# Fitting a nanobody to a helical face of mixed polarity

A binder for a surface that is partly hydrophobic and partly acidic has to cover the nonpolar side chains without stranding a carboxylate away from water or a hydrogen-bond partner. The target here, a PH domain-containing protein from Bacteria candidate phyla, poses this problem along a helix where alanine, valine, methionine and leucine lie among glutamate and aspartate. Its N-terminal segment runs alongside.

Target sequence: MDVIKRTTGPETTNGSQWEVQLSVAPPPEWLEFFKQSGEASASATSPRPQRVVFDRASVVFKSDEDHVEQWIEAIDKWIASAEARYVMSLDEASRKRSLRLDDEARQRSRIQQLNDRFKNL

Starting nanobody: EVQLVESGGRLVRTGGSLRLSCAASGSTISDYSVGWFRQAPGKEREVVALILGGSDTTWHADFVKGRFTISRDNAKNTVYLQMNSLKPEDTAVYYCAAFNSARGEPYWGQGTQVTVSS

Modelled complex:
């Protein structure tokens, strides 16, 4: 069962670009919610979700070693925000589908009642 | 596939407390993001609280913040909703749901009725 979560700590080959893995490649709507999760920042160097690069399940950010922990904390908060919003969107889609199916069932029932009403003519 | 059974809904007085349970079977509940939702008569279903799979990260809707707390007991394969300072406006059928975000397929419980009297 695949929930979208961070599965690794940060890794680097150069001390300035860092990579973590997610459990699965996020769907596009989840990625939009991730990018919307940050607040306006007063600092150009503060962690922001728009500065994160996604490649399938790989998540890449740039940081010096002194701020990597701050970045991981922010990424985990943005993952949580994206997940919450995505779950809400799945709930809305499920509810809309149920309403459409109920409407279709009522229409079928109405049609059957009409056919039954006149079947002996 | 996960099967969910809610329990604990009952009639309580305003200001009272209640704990709902969402017992899971067929799968490990911590592999899912789990939410509590509610639907009052004549209203749309709304999300109350979430707990993310694989972690203890939680989210609560503003209308329940400070009053309701979601939690998970992995040993019992169960998610809880602790409801304090209950108001008549909290009267609803409460549902739990498990979400596989990668597949986008929610699994819903049957619901449990909470009624808060004046």
């Amino acid at each position: 069962m695949d929930v979208i979560k961070r599965t690794t700590g940060p890794e680097t080959t150069n001390g300035s670009q860092w990579e973590v893995q997610l459990s699965v490649a996020p769907p596009p709507e989840w990625l939009e919610f991730f990018k919307q999760s940050g607040e306006a920042s007063a600092s150009a160097t503060s962690p922001r979700p728009q500065r994160v690069v996604f490649d399938r399940a790989s998540v890449v950010f740039k940081s010096d070693e002194d701020h990597v922990e701050q970045w991981i904390e922010a990424i985990d908060k943005w993952i949580a925000s994206a997940e919450a919003r995505y779950v809400m969107s799945l709930d809305e889609a499920s509810r809309k589908r149920s309403l459409r199916l109920d409407d279709e069932a009522r229409q079928r029932s109405r049609i059957q009642q009409l056919n039954d009403r006149f079947k002996n003519l | 596939e996960v099967q969910l059974v809610e329990s604990g809904g009952r009639l309580v007085r305003t200001g009272g407390s209640l704990r709902l349970s969402c017992a899971a079977s067929g799968s490990t509940i911590s592999d899912y993001s789990v939410g509590w939702f509610r639907q009052a008569p004549g209203k749309e279903r709304e999300v109350v609280a979430l707990i993310l799979g694989g972690s203890d990260t939680t989210w609560h809707a503003d209308f329940v913040k400070g009053r309701f707390t979601i939690s998970r007991d992995n040993a019992k394969n169960t998610v809880y909703l602790q409801m304090n300072s209950l108001k008549p406006e909290d009267t609803a059928v409460y549902y739990c749901a498990a979400f596989n975000s990668a597949r986008g397929e929610p699994y819903w419980g049957q619901g449990t009725q909470v009624t808060v009297s004046s």

Residues are numbered sequentially along each chain, without an antibody numbering scheme. All structures and effects on binding are computed, and none has been tested by experiment.

In the starting model, the nanobody's three complementarity-determining regions (CDRs) and part of its framework meet the helix, and CDR3 also reaches the target's N-terminus. Each design is compared with the parent sequence, meaning the best one found up to that point.

## Design 1: S101N

S101N lengthens a CDR3 serine that rests against target I4 and hydrogen-bonds to target E83. Predicted binding is reduced, and the nanobody cannot be placed with confidence. Asparagine can also donate hydrogen bonds, so the difficulty probably lies in its size or geometry.

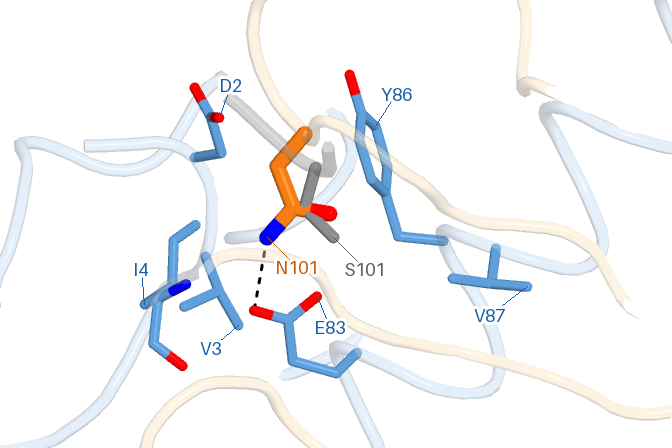
Close-up of S101N, with the old side chain in gray, the new one in orange and target residues including I4, E83 and Y86 in blue. The close-ups each come from a single predicted structure, whose polar contacts are dashed; the text goes by what most predictions agree on, which may be fewer bonds.

## Design 2: G53E

G53E puts glutamate in CDR2, where glycine only grazes target V3 and K5. The design ranks worse. No reliable binding mode emerges, and although glutamate could in principle pair with the lysine, the loop may have no room for a side chain here.

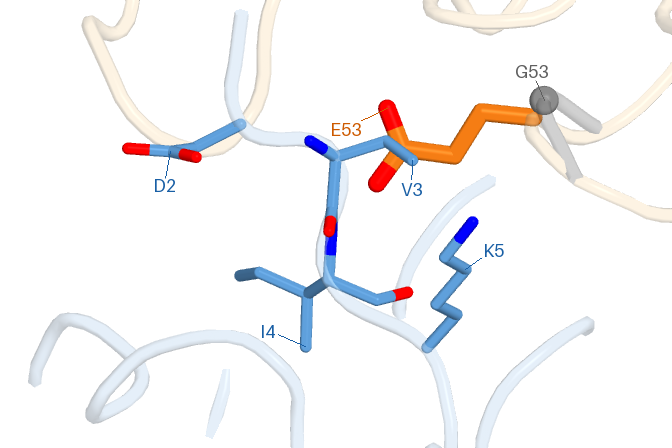
G53E laid onto the parent's pose, beside target D2, V3, I4 and K5.

## Design 3: S101K

S101K introduces a positive charge in place of the serine that contacts target I4 and bonds to target E83. The mutation is expected to hurt, and the geometry of the complex becomes uncertain. Taken with asparagine, lysine suggests that a short side chain matters more here than a complementary charge.

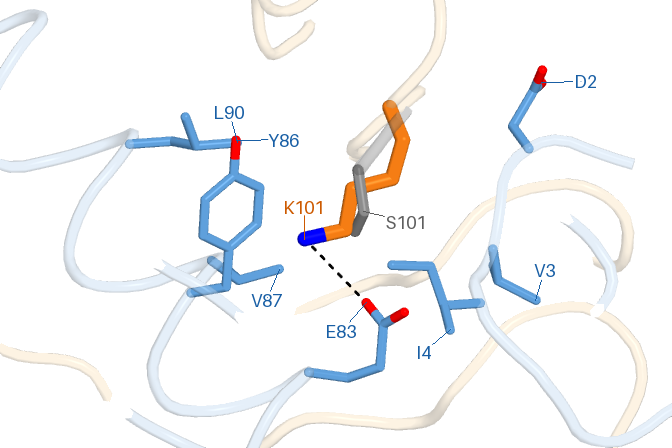
S101K among target residues including I4, E83, Y86 and L90.

## Design 4: A102W

A102W places an indole in CDR3, where alanine makes only marginal contact with target D2. Predicted binding is essentially unchanged, and the mutation is not kept.

Tryptophan lies against target I4, P27 and Y86, and the nanobody shifts so that its F37 meets target M88. However, binder S33 loses its hold on target E83, and binder S101 leaves target I4. The gains and losses plausibly cancel.

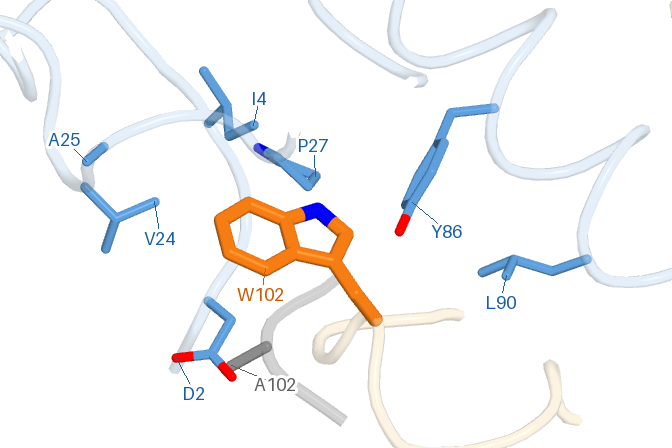
A102W near target I4, P27 and Y86, with the old binder laid onto the new pose.

## Design 5: F99Y

F99Y adds a hydroxyl to the CDR3 ring that covers target V87 and L90. This design ranks worse than the parent sequence and yields no dependable pose. One possible cause is the cost of burying a polar group against aliphatic side chains.

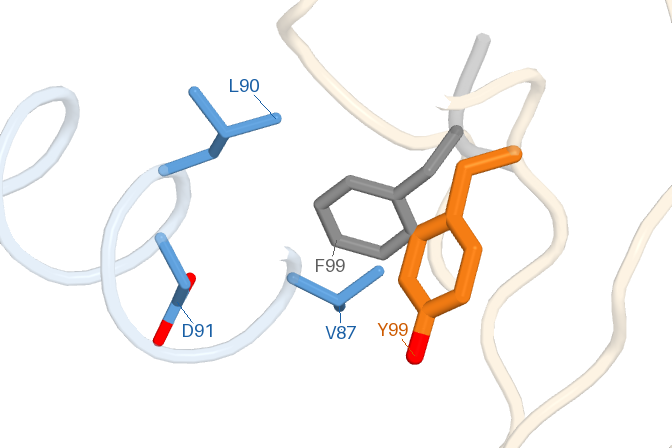
F99Y beside target V87, L90 and D91.

## Design 6: F99L

F99L exchanges the same ring, over target V87 and L90, for a smaller aliphatic group. The ranking is about the same, so phenylalanine stays.

Leucine retains target V87, and in a shifted pose binder F37, V47 and L50 gain target M88, A84 and A80, respectively. Binder S33 parts from target E83, and binder S101 from target I4. The position appears to need hydrophobicity more than aromaticity.

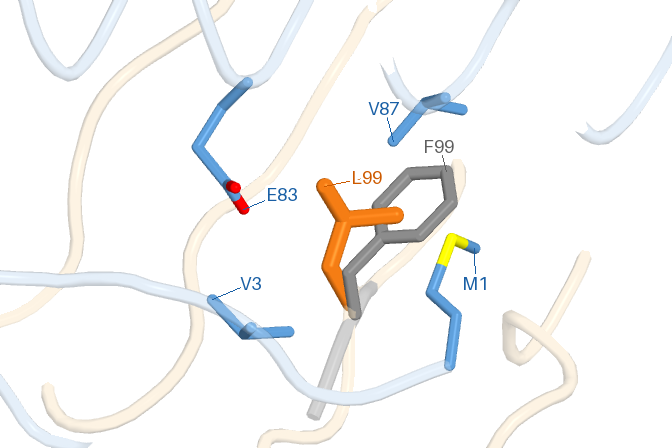
F99L near target V3, E83 and V87, with the old binder laid onto the new pose.

## Design 7: S33A

S33A removes the hydroxyl from a CDR1 serine that touches and hydrogen-bonds to target E83. Predicted binding is reduced. The hydroxyl may support this pose or the shape of the loop, but the modeled complex is too uncertain to tell which.

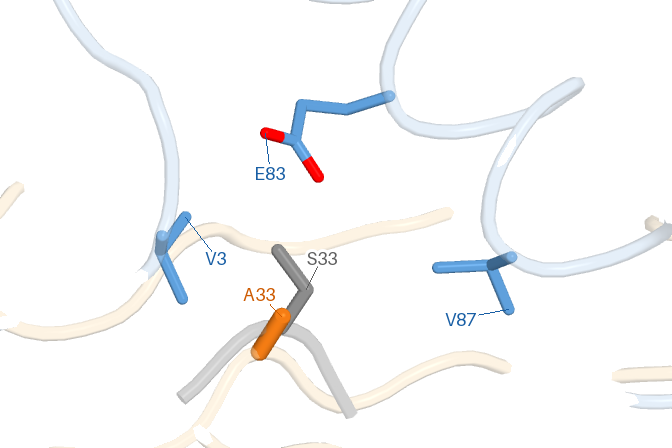
S33A with target V3, E83 and V87.

## Design 8: S30N

S30N alters a CDR1 serine that has no persistent contact with the target. Predicted binding is improved, and S30N enters the parent sequence.

Asparagine does not engage the target either. Elsewhere, binder F37 gains target M88 and the backbone of binder G54 hydrogen-bonds to target K5, while binder S33 gives up its packing and hydrogen bond with target E83. That bond is evidently dispensable in this background. The benefit may come from altered loop conformation, since no contact at position 30 explains it.

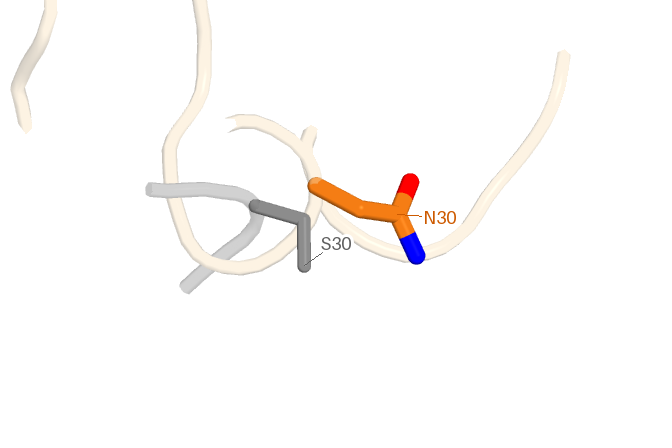
S30N, with no target residue close enough to be drawn.

## Design 9: S33D

S33D places a carboxylate on a serine position that now only brushes target V3 and E83. The design ranks worse, with no well-defined placement on the target. Repulsion from target E83 may contribute, although the alanine result suggests that serine also suits the local structure.

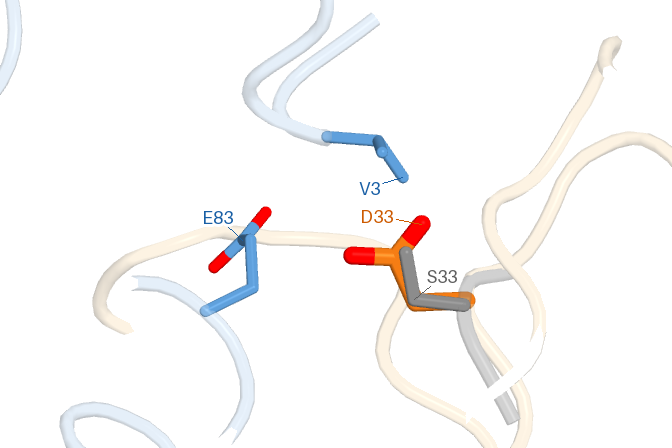
S33D next to target V3 and E83.

## Design 10: G104M

G104M gives a long nonpolar side chain to a CDR3 glycine at the fringe of target L90. The change is expected to hurt. Methionine engages that leucine no better, and binder G54, N100 and S101 lose their respective contacts with target K5, D2 and I4. Its bulk seems to disturb the loops without burying useful surface.

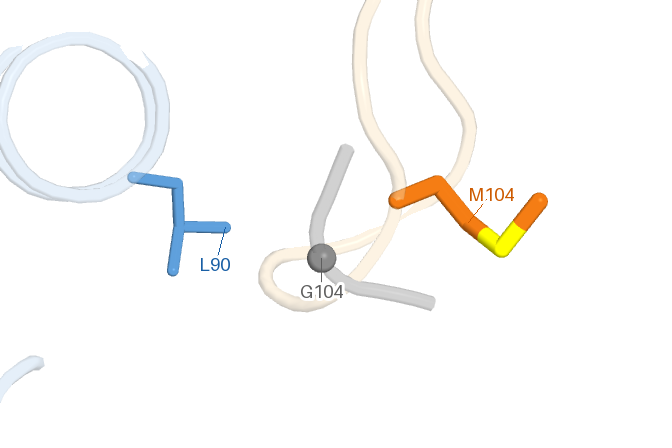
G104M beside target L90.

## Design 11: P106L

P106L replaces a proline near the end of CDR3 that sits against target V87. Predicted binding is greatly improved, and the parent sequence becomes S30N+P106L.

Leucine reaches target L90 and D91, a turn further along the helix. Contacts with the target's N-terminus also rearrange: binder N100 leaves target D2 and hydrogen-bonds to the backbone of target M1, binder A102 gains target M1 and V24, and binder S101 releases target I4. Better coverage of the helix and freedom from proline's backbone constraint may both contribute.

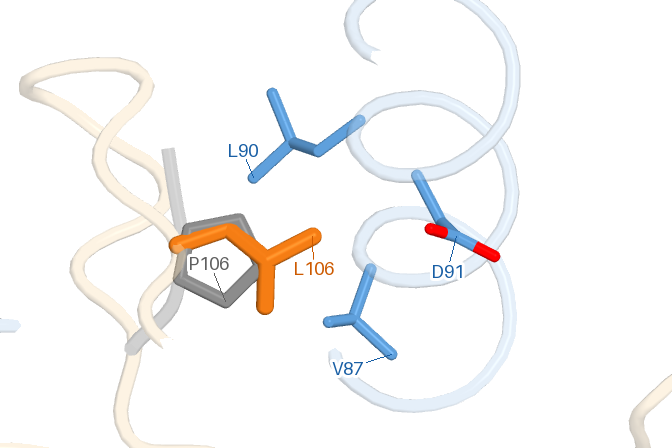
P106L with target V87, L90 and D91.

## Design 12: R103L

R103L removes the charge from a CDR3 residue that leans on target M1. Predicted binding is effectively unchanged, and arginine is retained. Leucine preserves the contact, which suggests that arginine acts here mainly through its aliphatic stem.

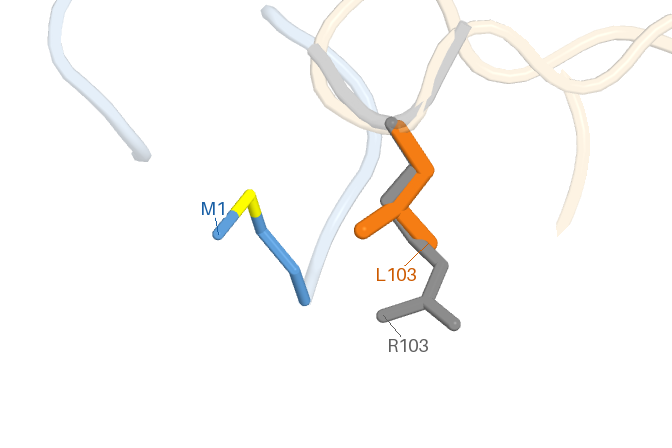
R103L beside target M1.

## Design 13: L52F

L52F enlarges a CDR2 leucine seated on target A80 and E83. The result ranks worse. Phenylalanine keeps only the alanine contact, while binder W59 loses target S81 and binder A102 loses target M1. A rigid ring probably fits this part of the helix less closely than a branched chain does.

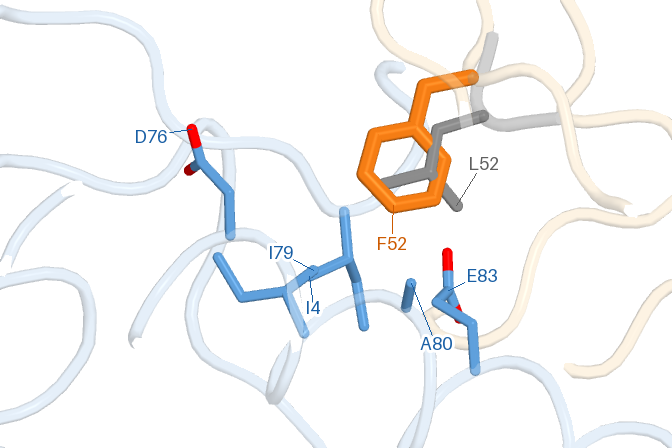
L52F among target residues including I79, A80 and E83.

## Design 14: R103S

R103S shortens the arginine that lies against target M1 to a small polar residue. Predicted binding is reduced. Serine scarcely reaches the methionine, and since uncharged leucine is tolerated, lost nonpolar contact is a likelier cause than lost charge.

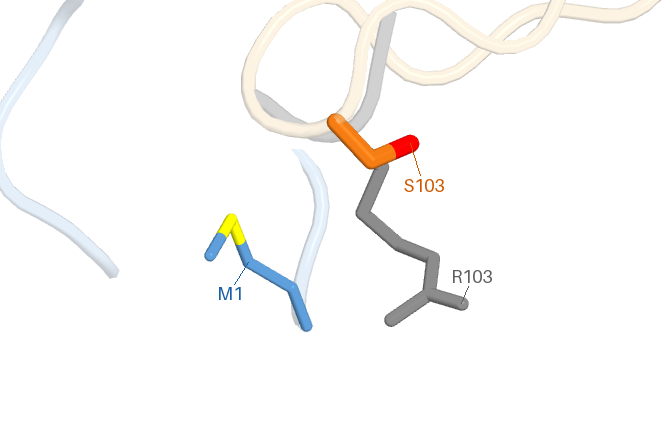
R103S beside target M1.

## Design 15: L50F

L50F puts an aromatic ring in CDR2, where leucine covers target E83 and A84. The design ranks far worse.

Phenylalanine keeps these partners and adds target V87. Binder S33 also bonds to target E83, and binder L52 and F99 gain target I79 and Y86, respectively. At the N-terminus, however, binder N100 loses target V3 and its bond to target M1, and binder A102 loses M1 too. Added contact along the helix apparently cannot make up for loosening CDR3 from this segment.

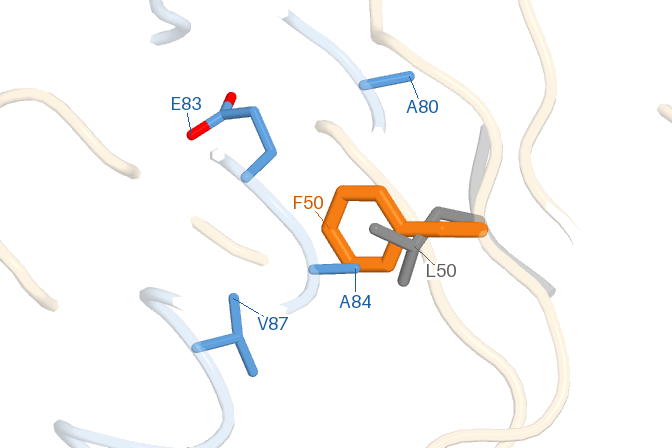
L50F with target A80, E83, A84 and V87.

## Design 16: G53S

G53S adds a small polar side chain to the CDR2 glycine that skims target V3 and K5. Predicted binding is sharply reduced. Serine makes firmer contact with target V3, while binder A102 loses target M1. These modest changes do not explain so large an effect, which may reflect a backbone conformation that favors glycine.

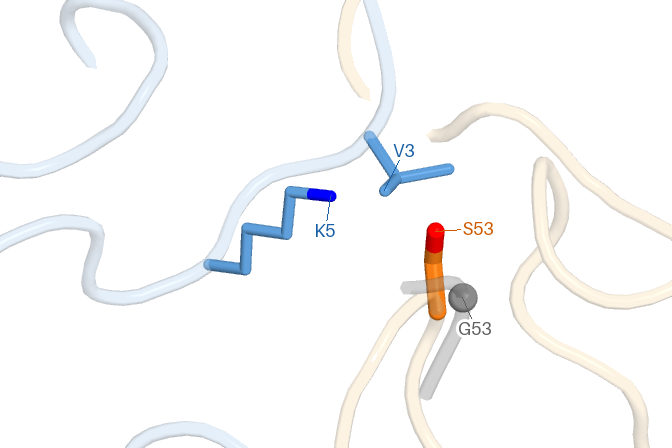
G53S next to target V3 and K5.

## Design 17: F99Y

F99Y is now made in the S30N+P106L background, where the phenylalanine contacts target E83 and V87. The mutation is again expected to hurt. Tyrosine holds the valine but loses the glutamate, consistent with a hydroxyl being awkward to accommodate in either background.

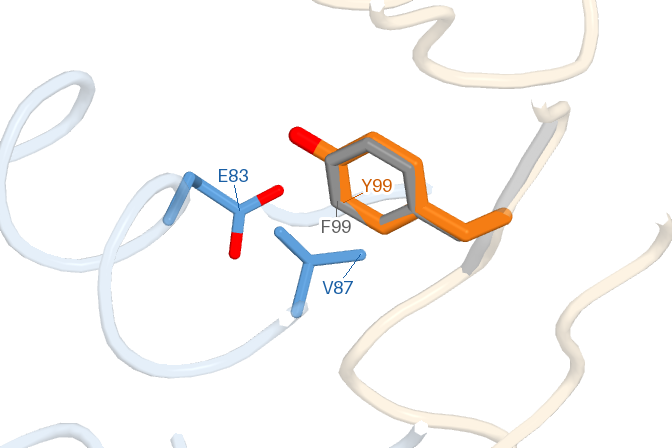
F99Y with target E83 and V87.

## Design 18: G104S

G104S substitutes serine for the CDR3 glycine in glancing contact with target L90. The design ranks level with the parent sequence and is not carried forward. Serine is equally peripheral, and the contrast with methionine suggests room for a small side chain only.

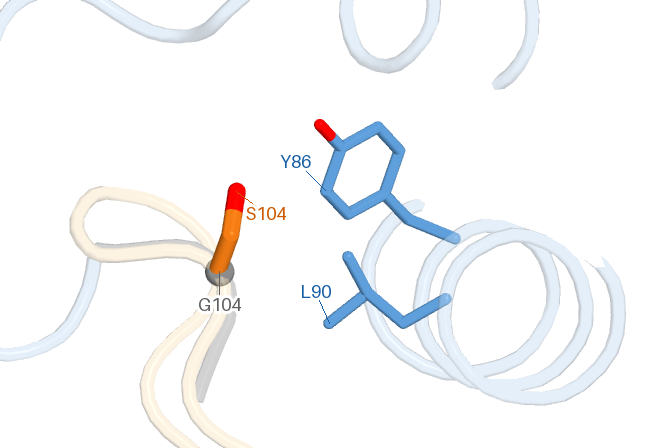
G104S near target Y86 and L90.

## Design 19: G53A

G53A adds just a methyl group to the glycine bordering target V3 and K5. Predicted binding is reduced. Alanine settles against target V3, but target M1 loses its hydrogen bond with binder N100 and its contact with binder A102. Because glutamate, serine and alanine all rank below glycine, a limit on space or backbone geometry is the likely common cause.

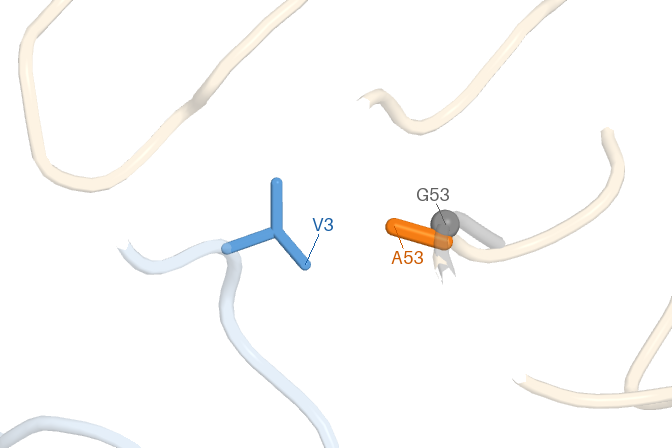
G53A beside target V3.

## The resulting nanobody

The best design is S30N+P106L. It ranks far better than the starting nanobody, although its interface is predicted with only moderate confidence.

Final sequence: EVQLVESGGRLVRTGGSLRLSCAASGSTINDYSVGWFRQAPGKEREVVALILGGSDTTWHADFVKGRFTISRDNAKNTVYLQMNSLKPEDTAVYYCAAFNSARGELYWGQGTQVTVSS

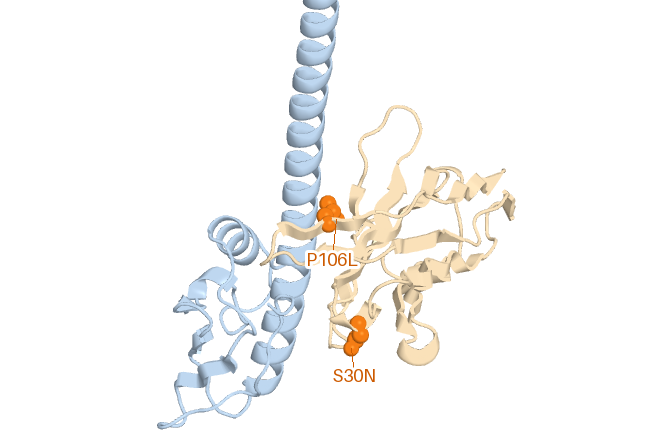
The final complex, with the target in pale blue, the binder in pale orange and the side chains of S30N+P106L as orange spheres.

## What this target asks of a binder

The predictions favor closely fitted nonpolar coverage of the helix. Binder L50, L52 and W59 cover the stretch from target A80 to A84, binder F37, V47 and F99 cover target V87 and M88, and binder L106, the source of the largest gain, extends to target L90 and D91. Leucine is preferred to phenylalanine at binder positions 50 and 52, whereas position 99 accepts either. The acidic residues within this patch have polar partners: target E83 takes a hydrogen bond from binder S101, and target D91 forms a salt bridge with binder R45 and a hydrogen bond with binder W108.

The models also favor a CDR3 that holds the target's N-terminus. Binder N100 bonds to the backbone of target M1, binder A102 sits among target M1, I4 and V24, and binder position 103 does best with enough aliphatic length to reach the methionine. Away from the interface, asparagine is favored at binder position 30, apparently for indirect reasons.

The binder changes to avoid, according to these predictions, are replacing G53 or S33, lengthening S101, adding a hydroxyl to F99 and placing bulk at position 104. A larger side chain can add contacts locally and still leave predicted binding unchanged or reduced, so each mutation is best judged by whether the nanobody still fits the helix and the N-terminal segment together.